# Stepwise mutation of a minibinder against phosphoglycerate mutase

The target is a bacterial 2,3-diphosphoglycerate-dependent phosphoglycerate mutase.

Target sequence: MGRLVLIRHGESEGNRDRVFTHTPEVPLTEAGRAQVRRAAEWIAARYRPLGIVSSPFLRARQTATVLAEWLALAVRVEEDLREQSYGELAGQPYAALRDASDYDPERYWLWRPPGGETLVEVAARAGPALDRVAAGARGNDDVVVSHGGVMMALWWHVTGEWRMGRVARNAGLVVVEHEAGGYRGATFIEDV

Starting binder sequence: MLSKKIEETEEKLEDGKVTFEDLQKAVALYFDNEEELKKDKELVEEFKRIYKKYLELRPEDMFN

The predicted pose of the binder on its target:
Amino acid sequence: MGRLVLIRHGESEGNRDRVFTHTPEVPLTEAGRAQVRRAAEWIAARYRPLGIVSSPFLRARQTATVLAEWLALAVRVEEDLREQSYGELAGQPYAALRDASDYDPERYWLWRPPGGETLVEVAARAGPALDRVAAGARGNDDVVVSHGGVMMALWWHVTGEWRMGRVARNAGLVVVEHEAGGYRGATFIEDV
Amino acid sequence: MLSKKIEETEEKLEDGKVTFEDLQKAVALYFDNEEELKKDKELVEEFKRIYKKYLELRPEDMFN
Repeated sequence: MGRLVLIRHGESEGNRDRVFTHTPEVPLTEAGRAQVRRAAEWIAARYRPLGIVSSPFLRARQTATVLAEWLALAVRVEEDLREQSYGELAGQPYAALRDASDYDPERYWLWRPPGGETLVEVAARAGPALDRVAAGARGNDDVVVSHGGVMMALWWHVTGEWRMGRVARNAGLVVVEHEAGGYRGATFIEDV
Repeated sequence: MLSKKIEETEEKLEDGKVTFEDLQKAVALYFDNEEELKKDKELVEEFKRIYKKYLELRPEDMFN
């Protein structure tokens, strides 16, 4: 039985500034890099991953680079792990969500930012991407670097349930157990 | 009783007296004991209100 160690990228400038990120080129902060180094140390103590798969976005690739340096692993990119598109909200402060009359936190997966994606649509692309990663791992451990929205969508893909909006903090982890024939479960890691 | 902390936090939330630490502790307690606590439907509804307020104060946990 192998483990896919899903990690949310470290703090980015968008998280720090409390804005919906507007481009794939928003970088990690120095605090974000420090978060990732702690997560790398935690992972190295507990798992033996053979590779790292990353979202194409800069903040995820930078997270993967820090992990790769610590774990001595190669990184490859999986395009379908890119974050939820926020459409017209991109670049706006998170506070703009208060003016979005159709946002319902109890059904957060159904919310569509104007011109963007729902989390259901994210799951439709990221779920099969995770399946490819699991198959390519061949029963070994791998690290998967993605984003807050993607990790919620992947939780649903693995478990069949949308949680009440709980996500890993920046550089936080979800460990997915997999084997031939499918996933066996997912564990949210409280402290890294 | 595990549910008492959730109930007290929700009462503070309704009274406008809740602190972020109150919310944070209630959220941690609920998820640490979710299998037991989710059996009480009224408690789940109280927790949803707590969690909604917690996320309003921590939007960086939901997005990006």

Every structure and outcome here comes from computation, and none from a laboratory measurement.

Step 1. If Y51M is applied to the starting binder, binding is predicted to go down. Tyr51, in the binder's third helix, rests against target Met164. With methionine there, the complex cannot be modelled reliably, so the new contacts are unknown. A flexible chain may be a poor substitute for the broad, rigid ring. The starting design remains the running best.

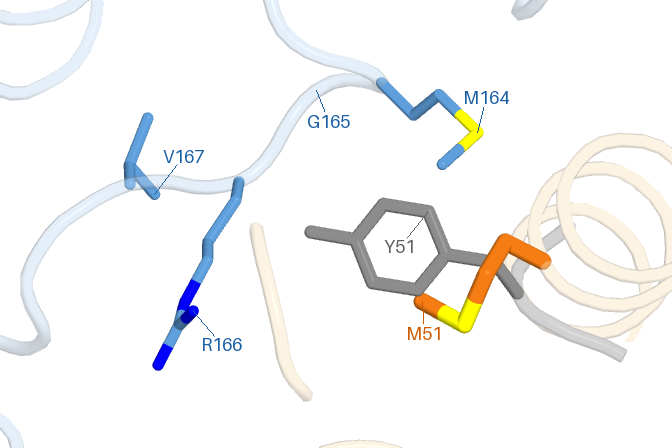
Y51M is overlaid on the earlier pose near target Met164, Gly165, Arg166 and Val167, with the old side chain gray, the new one orange and target residues blue. Here and below, any dashes link polar atoms that lie close in one sampled model; a bond that most other predictions lack is treated as absent in the text.

Step 2. Predicted engagement of the target by the R58P variant wanes. Binder Arg58, also in the third helix, has no consistent target contact at this stage, and the variant has no dependable pose. Proline lacks a backbone NH and may distort the helix, though losing the arginine side chain could matter too. The mutation is dropped.

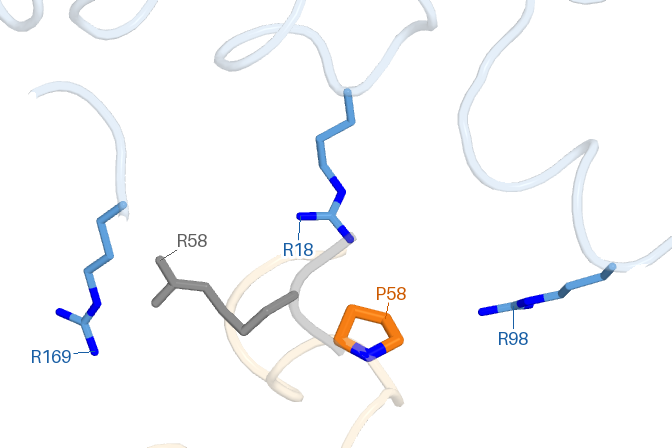
R58P is overlaid on the earlier pose, with target Arg18, Arg98 and Arg169.

Step 3. Were the binder to take on M62E, the expected result would be essentially no change in binding. Met62, at the end of the third helix, lies against target Tyr108 and Met152. Glutamate keeps Met152 and trades Tyr108 for Val167, while binder Pro59 reaches target Tyr103 and the backbone of binder Asn64 gains a hydrogen bond to target His9. The site appears to tolerate a charge on a fairly long side chain. Met62 stays.

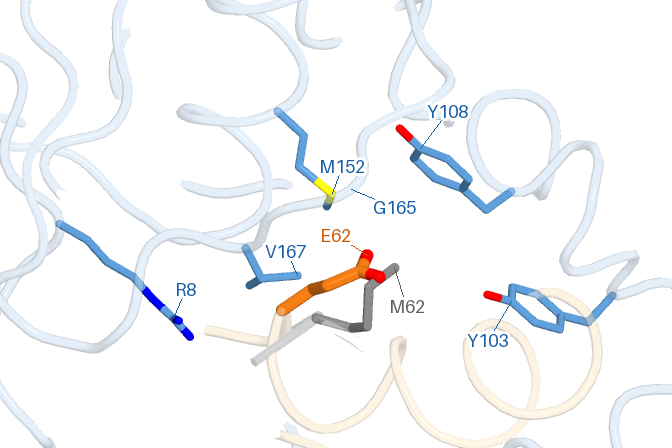
M62E is shown with target Tyr103, Tyr108, Met152 and Val167.

Step 4. If M62R is applied, predicted binding goes up sharply. Arginine preserves methionine's contacts with target Tyr108 and Met152 and adds a hydrogen bond to target Tyr103. Binder Phe31 also settles against target Gly165. Arginine's hydrocarbon stem can do a methionine's job while its tip reaches a polar partner, which may help in this particular pose. The M62R variant becomes the running best.

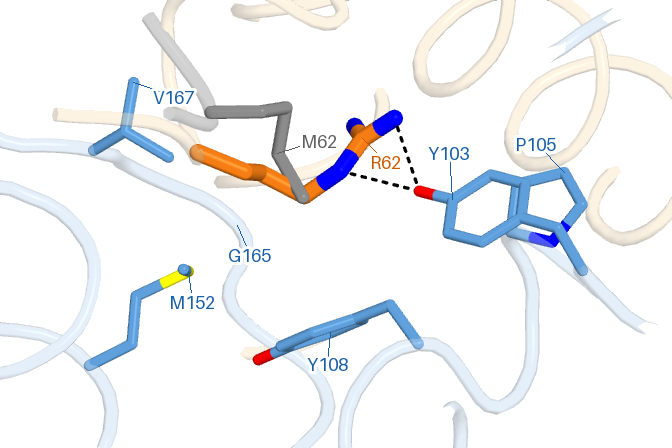
M62R is shown with target Tyr103, Tyr108 and Met152.

Step 5. Modelled engagement by the E34D variant falls steeply. Glu34, in the binder's second helix, forms a salt bridge with target Arg163 while sitting near the like charge of target Glu161. The aspartate variant cannot be placed on the target with confidence. Aspartate keeps the charge but is a carbon shorter and less suited to helices, so reach or helix stability may be the problem. Glu34 is retained.

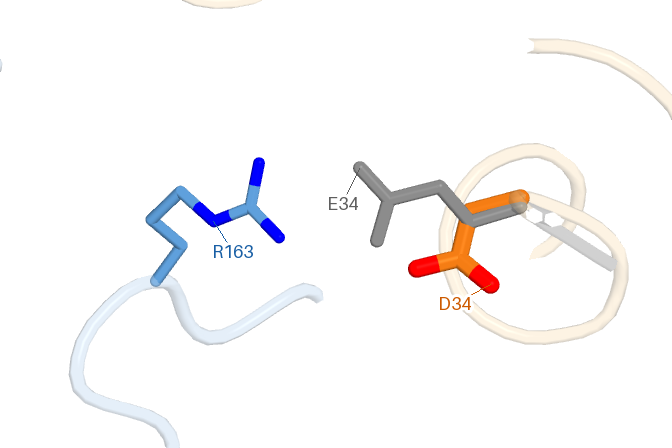
E34D is overlaid on the earlier pose beside target Arg163.

Step 6. Were the binder to take on E56L, the predicted result would be a large loss of binding. Glu56, in the third helix, makes no lasting contact with the target, yet the leucine variant yields no trustworthy complex. The contacts do not explain this. The running best still carries only M62R.

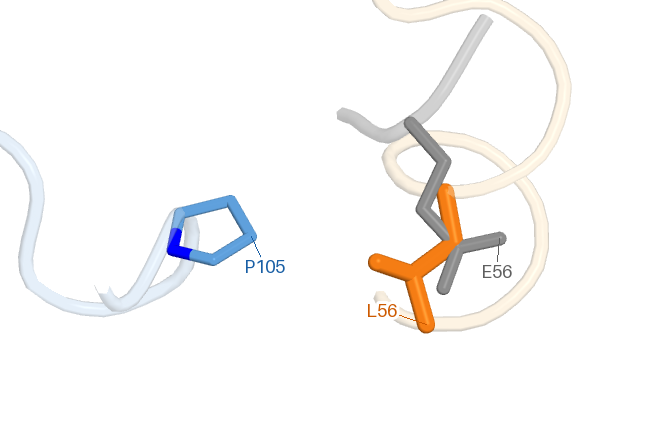
E56L is overlaid on the earlier pose near target Pro105.

Step 7. If D32E is applied, binding is expected to go down. Aspartate and glutamate at this second-helix position both form a salt bridge with target Arg166. The losses are nearby, where binder Ala28 leaves target Arg166 and binder Phe31 leaves target Gly165. The longer side chain may keep its ion pair at the price of a less snug helix. Asp32 stays.

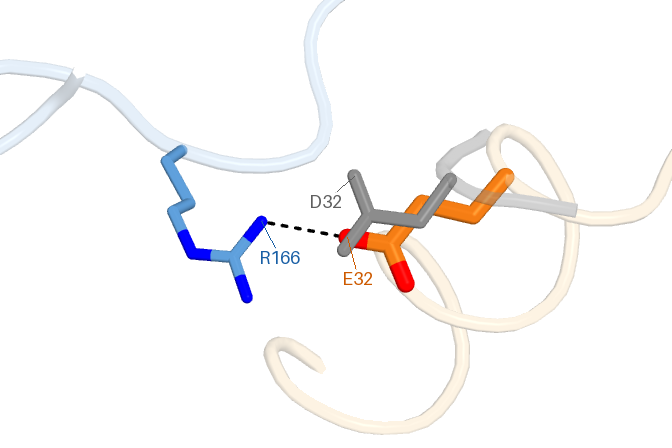
D32E is shown beside target Arg166.

Step 8. Predicted engagement by the E60Q variant intensifies. Glu60, late in the third helix, lies against target Arg18 and Tyr94 and forms a salt bridge with Arg18, whereas glutamine only grazes target Tyr103. The second helix shifts as well. Binder Gln24 now contacts and hydrogen-bonds to target Arg166, and binder Val27 moves from target Gly165 to Met164, while binder Ala28 and Phe31 lose their contacts with target Arg166 and Gly165, respectively. Since Gln60 itself touches so little, the gain probably reflects a reseating of the binder. E60Q joins M62R in the running best.

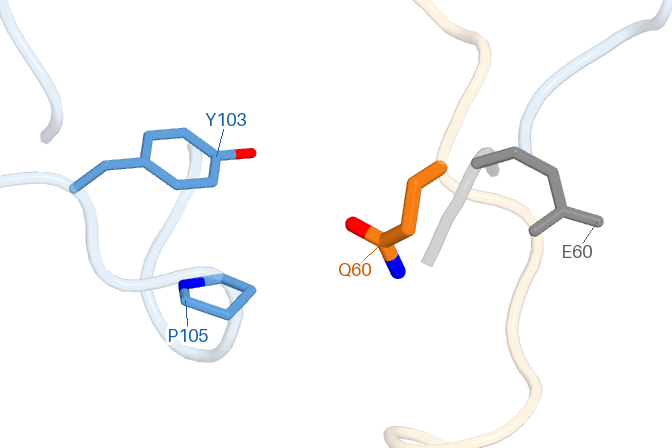
E60Q is shown with target Tyr103 and Pro105, with the old binder laid onto the new pose.

Step 9. Were the updated running best to take on E56L, the result would again be a large predicted loss of binding. Glu56 still has no regular partner on the target, and the variant again lacks a reliable pose. The repeat suggests that the glutamate matters to the binder itself, or that an exposed leucine is disruptive, but the contacts settle neither idea. Glu56 is kept.

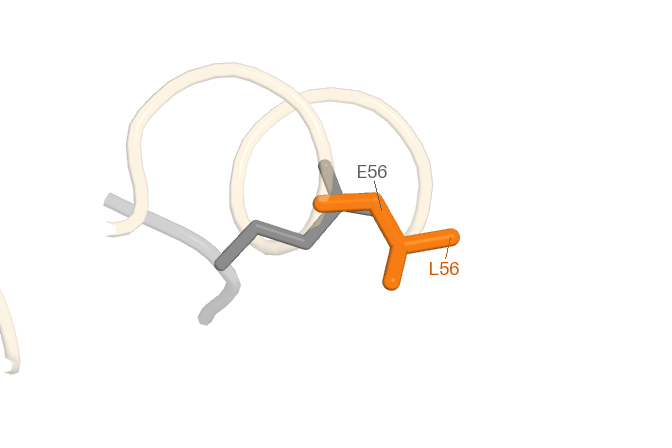
E56L is overlaid on the earlier pose, with no target residue close enough to be drawn.

Step 10. If R58I is applied, binding is predicted to go down. In the current pose, binder Arg58 hydrogen-bonds to the backbone of target Pro105, Arg163 and Met164 and touches Gly165. Isoleucine rests against target Tyr108 and Val167, but its side chain cannot form hydrogen bonds. Binder Phe20 gains target Val167, yet binder Gln24 loses its bond to target Arg166, and binder Glu21 comes close to the like charges of target Glu190 and Asp191. The lost bonds and added repulsion plausibly outweigh the new nonpolar contacts. Arg58 stays.

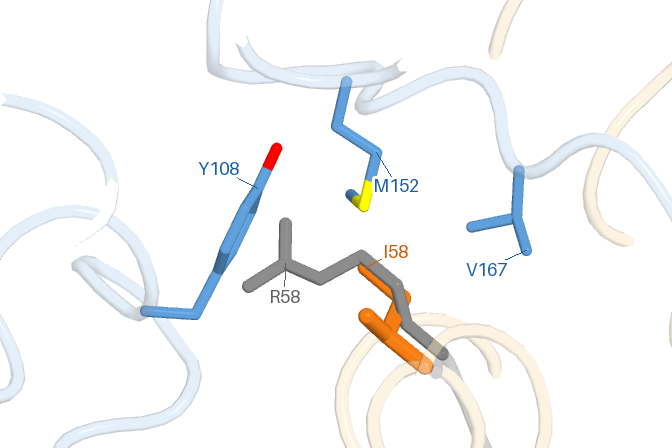
R58I is shown with target Tyr108, Met152 and Val167, with the old binder laid onto the new pose.

Step 11. Computed engagement by the F63A variant weakens. Phe63, in the binder's C-terminal tail, sits among target Phe20, Tyr86, Tyr94 and Leu97. Alanine keeps the backbone hydrogen bonds to target Arg8, Asn15 and Tyr94 and still touches the aromatic residues, but no longer reaches Leu97. The backbone of binder Asn64 gains a bond to target Arg8, while binder Arg58 and Arg62 lose theirs to target Arg163 and Gln84, respectively. A methyl group probably leaves this aromatic pocket underfilled. Phe63 is retained.

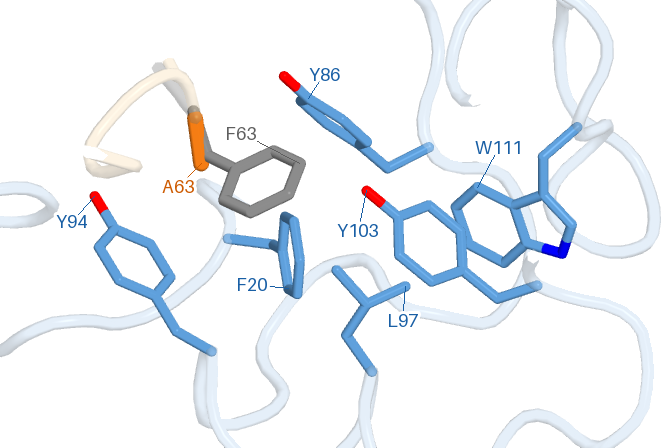
F63A is shown among target Phe20, Tyr86, Tyr94, Leu97 and Trp111.

Step 12. Were the binder to take on D61H, the predicted result would be an improvement in binding. Asp61, near the end of the third helix, bonds to target Arg8 through its backbone and forms a salt bridge with target Arg18. Histidine keeps only the backbone bond. The gains lie in the second helix, where binder Phe20 meets target Val167, binder Glu21 pairs with target Arg169, and binder Gln24 meets target Gly165. Gln24 gives up its hydrogen bond to target Arg166, and binder Val27 and Ala28 leave target Met164. As in step 8, removing an acid paired with Arg18 may let the binder settle more favorably. D61H is carried forward with E60Q and M62R.

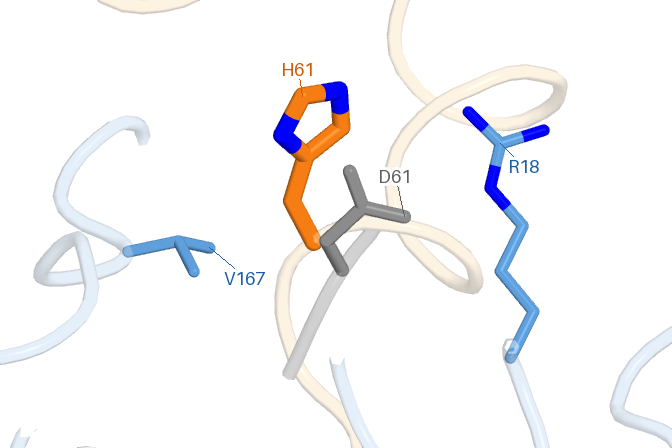
D61H is shown with target Arg18 and Val167.

Step 13. If R62M is applied, restoring the original residue, predicted binding stays roughly flat. Binder Arg62 now hydrogen-bonds to target Gln84 and lies against Met152 and Val167, whereas methionine contacts Tyr108 and Met152. The backbone of binder Asn64 gains a bond to target Arg8, while the salt bridge from binder Glu21 to target Arg169 and the bond from binder Tyr54 to the target Met164 backbone disappear. Arginine's large advantage in step 4 thus seems to depend on context, fading once positions 60 and 61 have changed. The running best keeps Arg62.

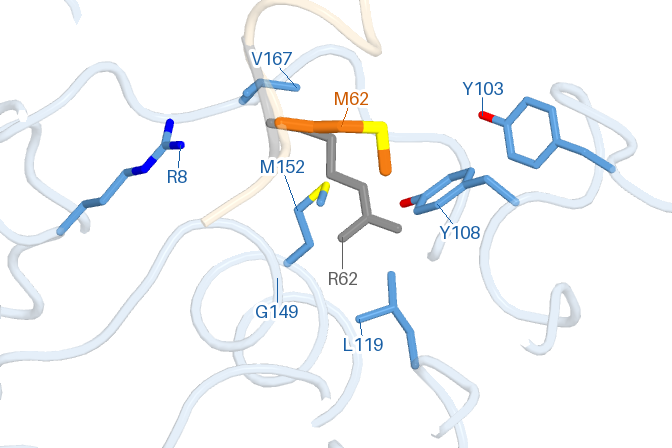
R62M is shown with target Tyr108, Met152 and Val167.

Step 14. Predicted engagement by the Y51Q variant wanes. Binder Tyr51 now rests against target Glu106, and glutamine finds no consistent partner. Binder Phe31, Tyr54 and Arg58 gain contacts around target Met164 and Gly165, but binder Gln24, Val27 and Ala28 all lose Gly165. Together with step 1, this suggests that the bulky ring supports the fit in a way that neither flexible replacement does. Tyr51 stays.

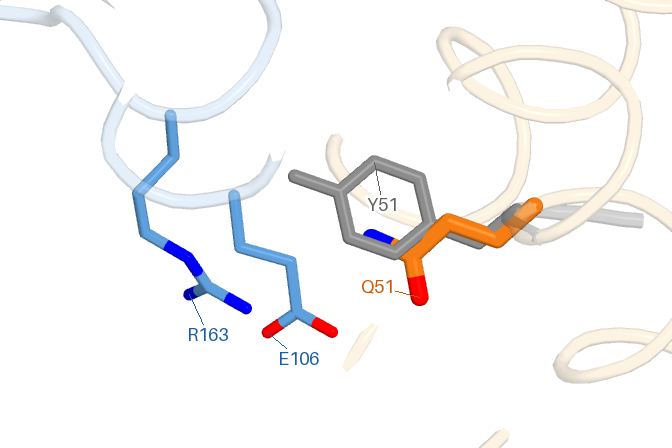
Y51Q is shown with target Glu106 and Arg163.

Step 15. Were the binder to take on K25N, the expected result would be little or no change in binding. Lys25, in the second helix, forms a salt bridge with target Glu190. The shorter, neutral asparagine only brushes that residue, and binder Gln24 stops resting against target Arg166. This ion pair apparently contributes little, as is common for those exposed to water. The mutation is not adopted.

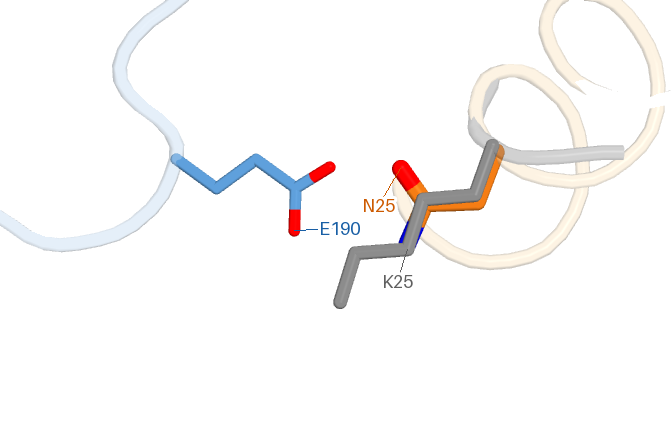
K25N is shown beside target Glu190.

The best design overall is the one from step 12, carrying E60Q, D61H and M62R. It has a confidently modelled interface and is predicted to bind far better than the starting design.

Final binder sequence: MLSKKIEETEEKLEDGKVTFEDLQKAVALYFDNEEELKKDKELVEEFKRIYKKYLELRPQHRFN

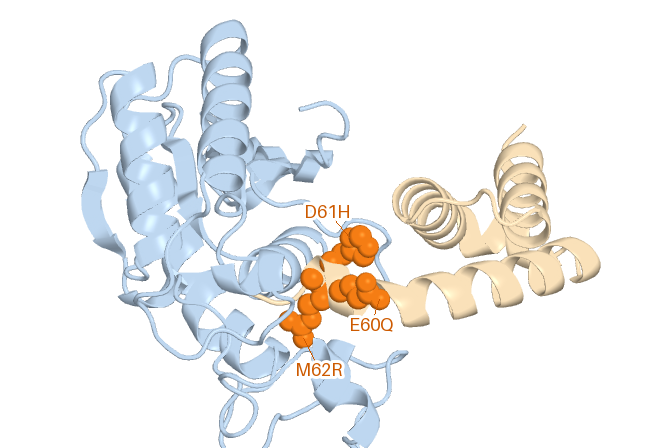
The whole final complex is shown with the target in pale blue, the binder in pale orange and the side chains that differ from the start as orange spheres.

For this target, the predictions favor a binder whose tail reaches into the pocket lined by target Phe20, Tyr86, Tyr94, Leu97 and Trp111, with a large aromatic residue at binder position 63. Binder Asn64, never mutated here, adds hydrogen bonds to target residues including His9, Thr21, Glu83 and Gly148. Just before the tail, glutamine at 60 and histidine at 61 are preferred to the original acids, despite the nearby target Arg18, to which Gln60 hydrogen-bonds in the final model. Position 62 accepts long side chains against target Met152, with arginine ahead of methionine only in the earlier context.

Along the helices, the predictions favor arginine at binder position 58 to reach the target backbone, tyrosine at 51, and a second helix lying close to target residues 163 to 167. Acid length matters there, with glutamate preferred at 34 for target Arg163 and aspartate at 32 for target Arg166, while the lysine at 25 appears dispensable. The models disfavor swapping those acids, placing proline or isoleucine at 58, removing the ring at 51 or 63, and putting leucine at 56, even though that position has no steady contact with the target.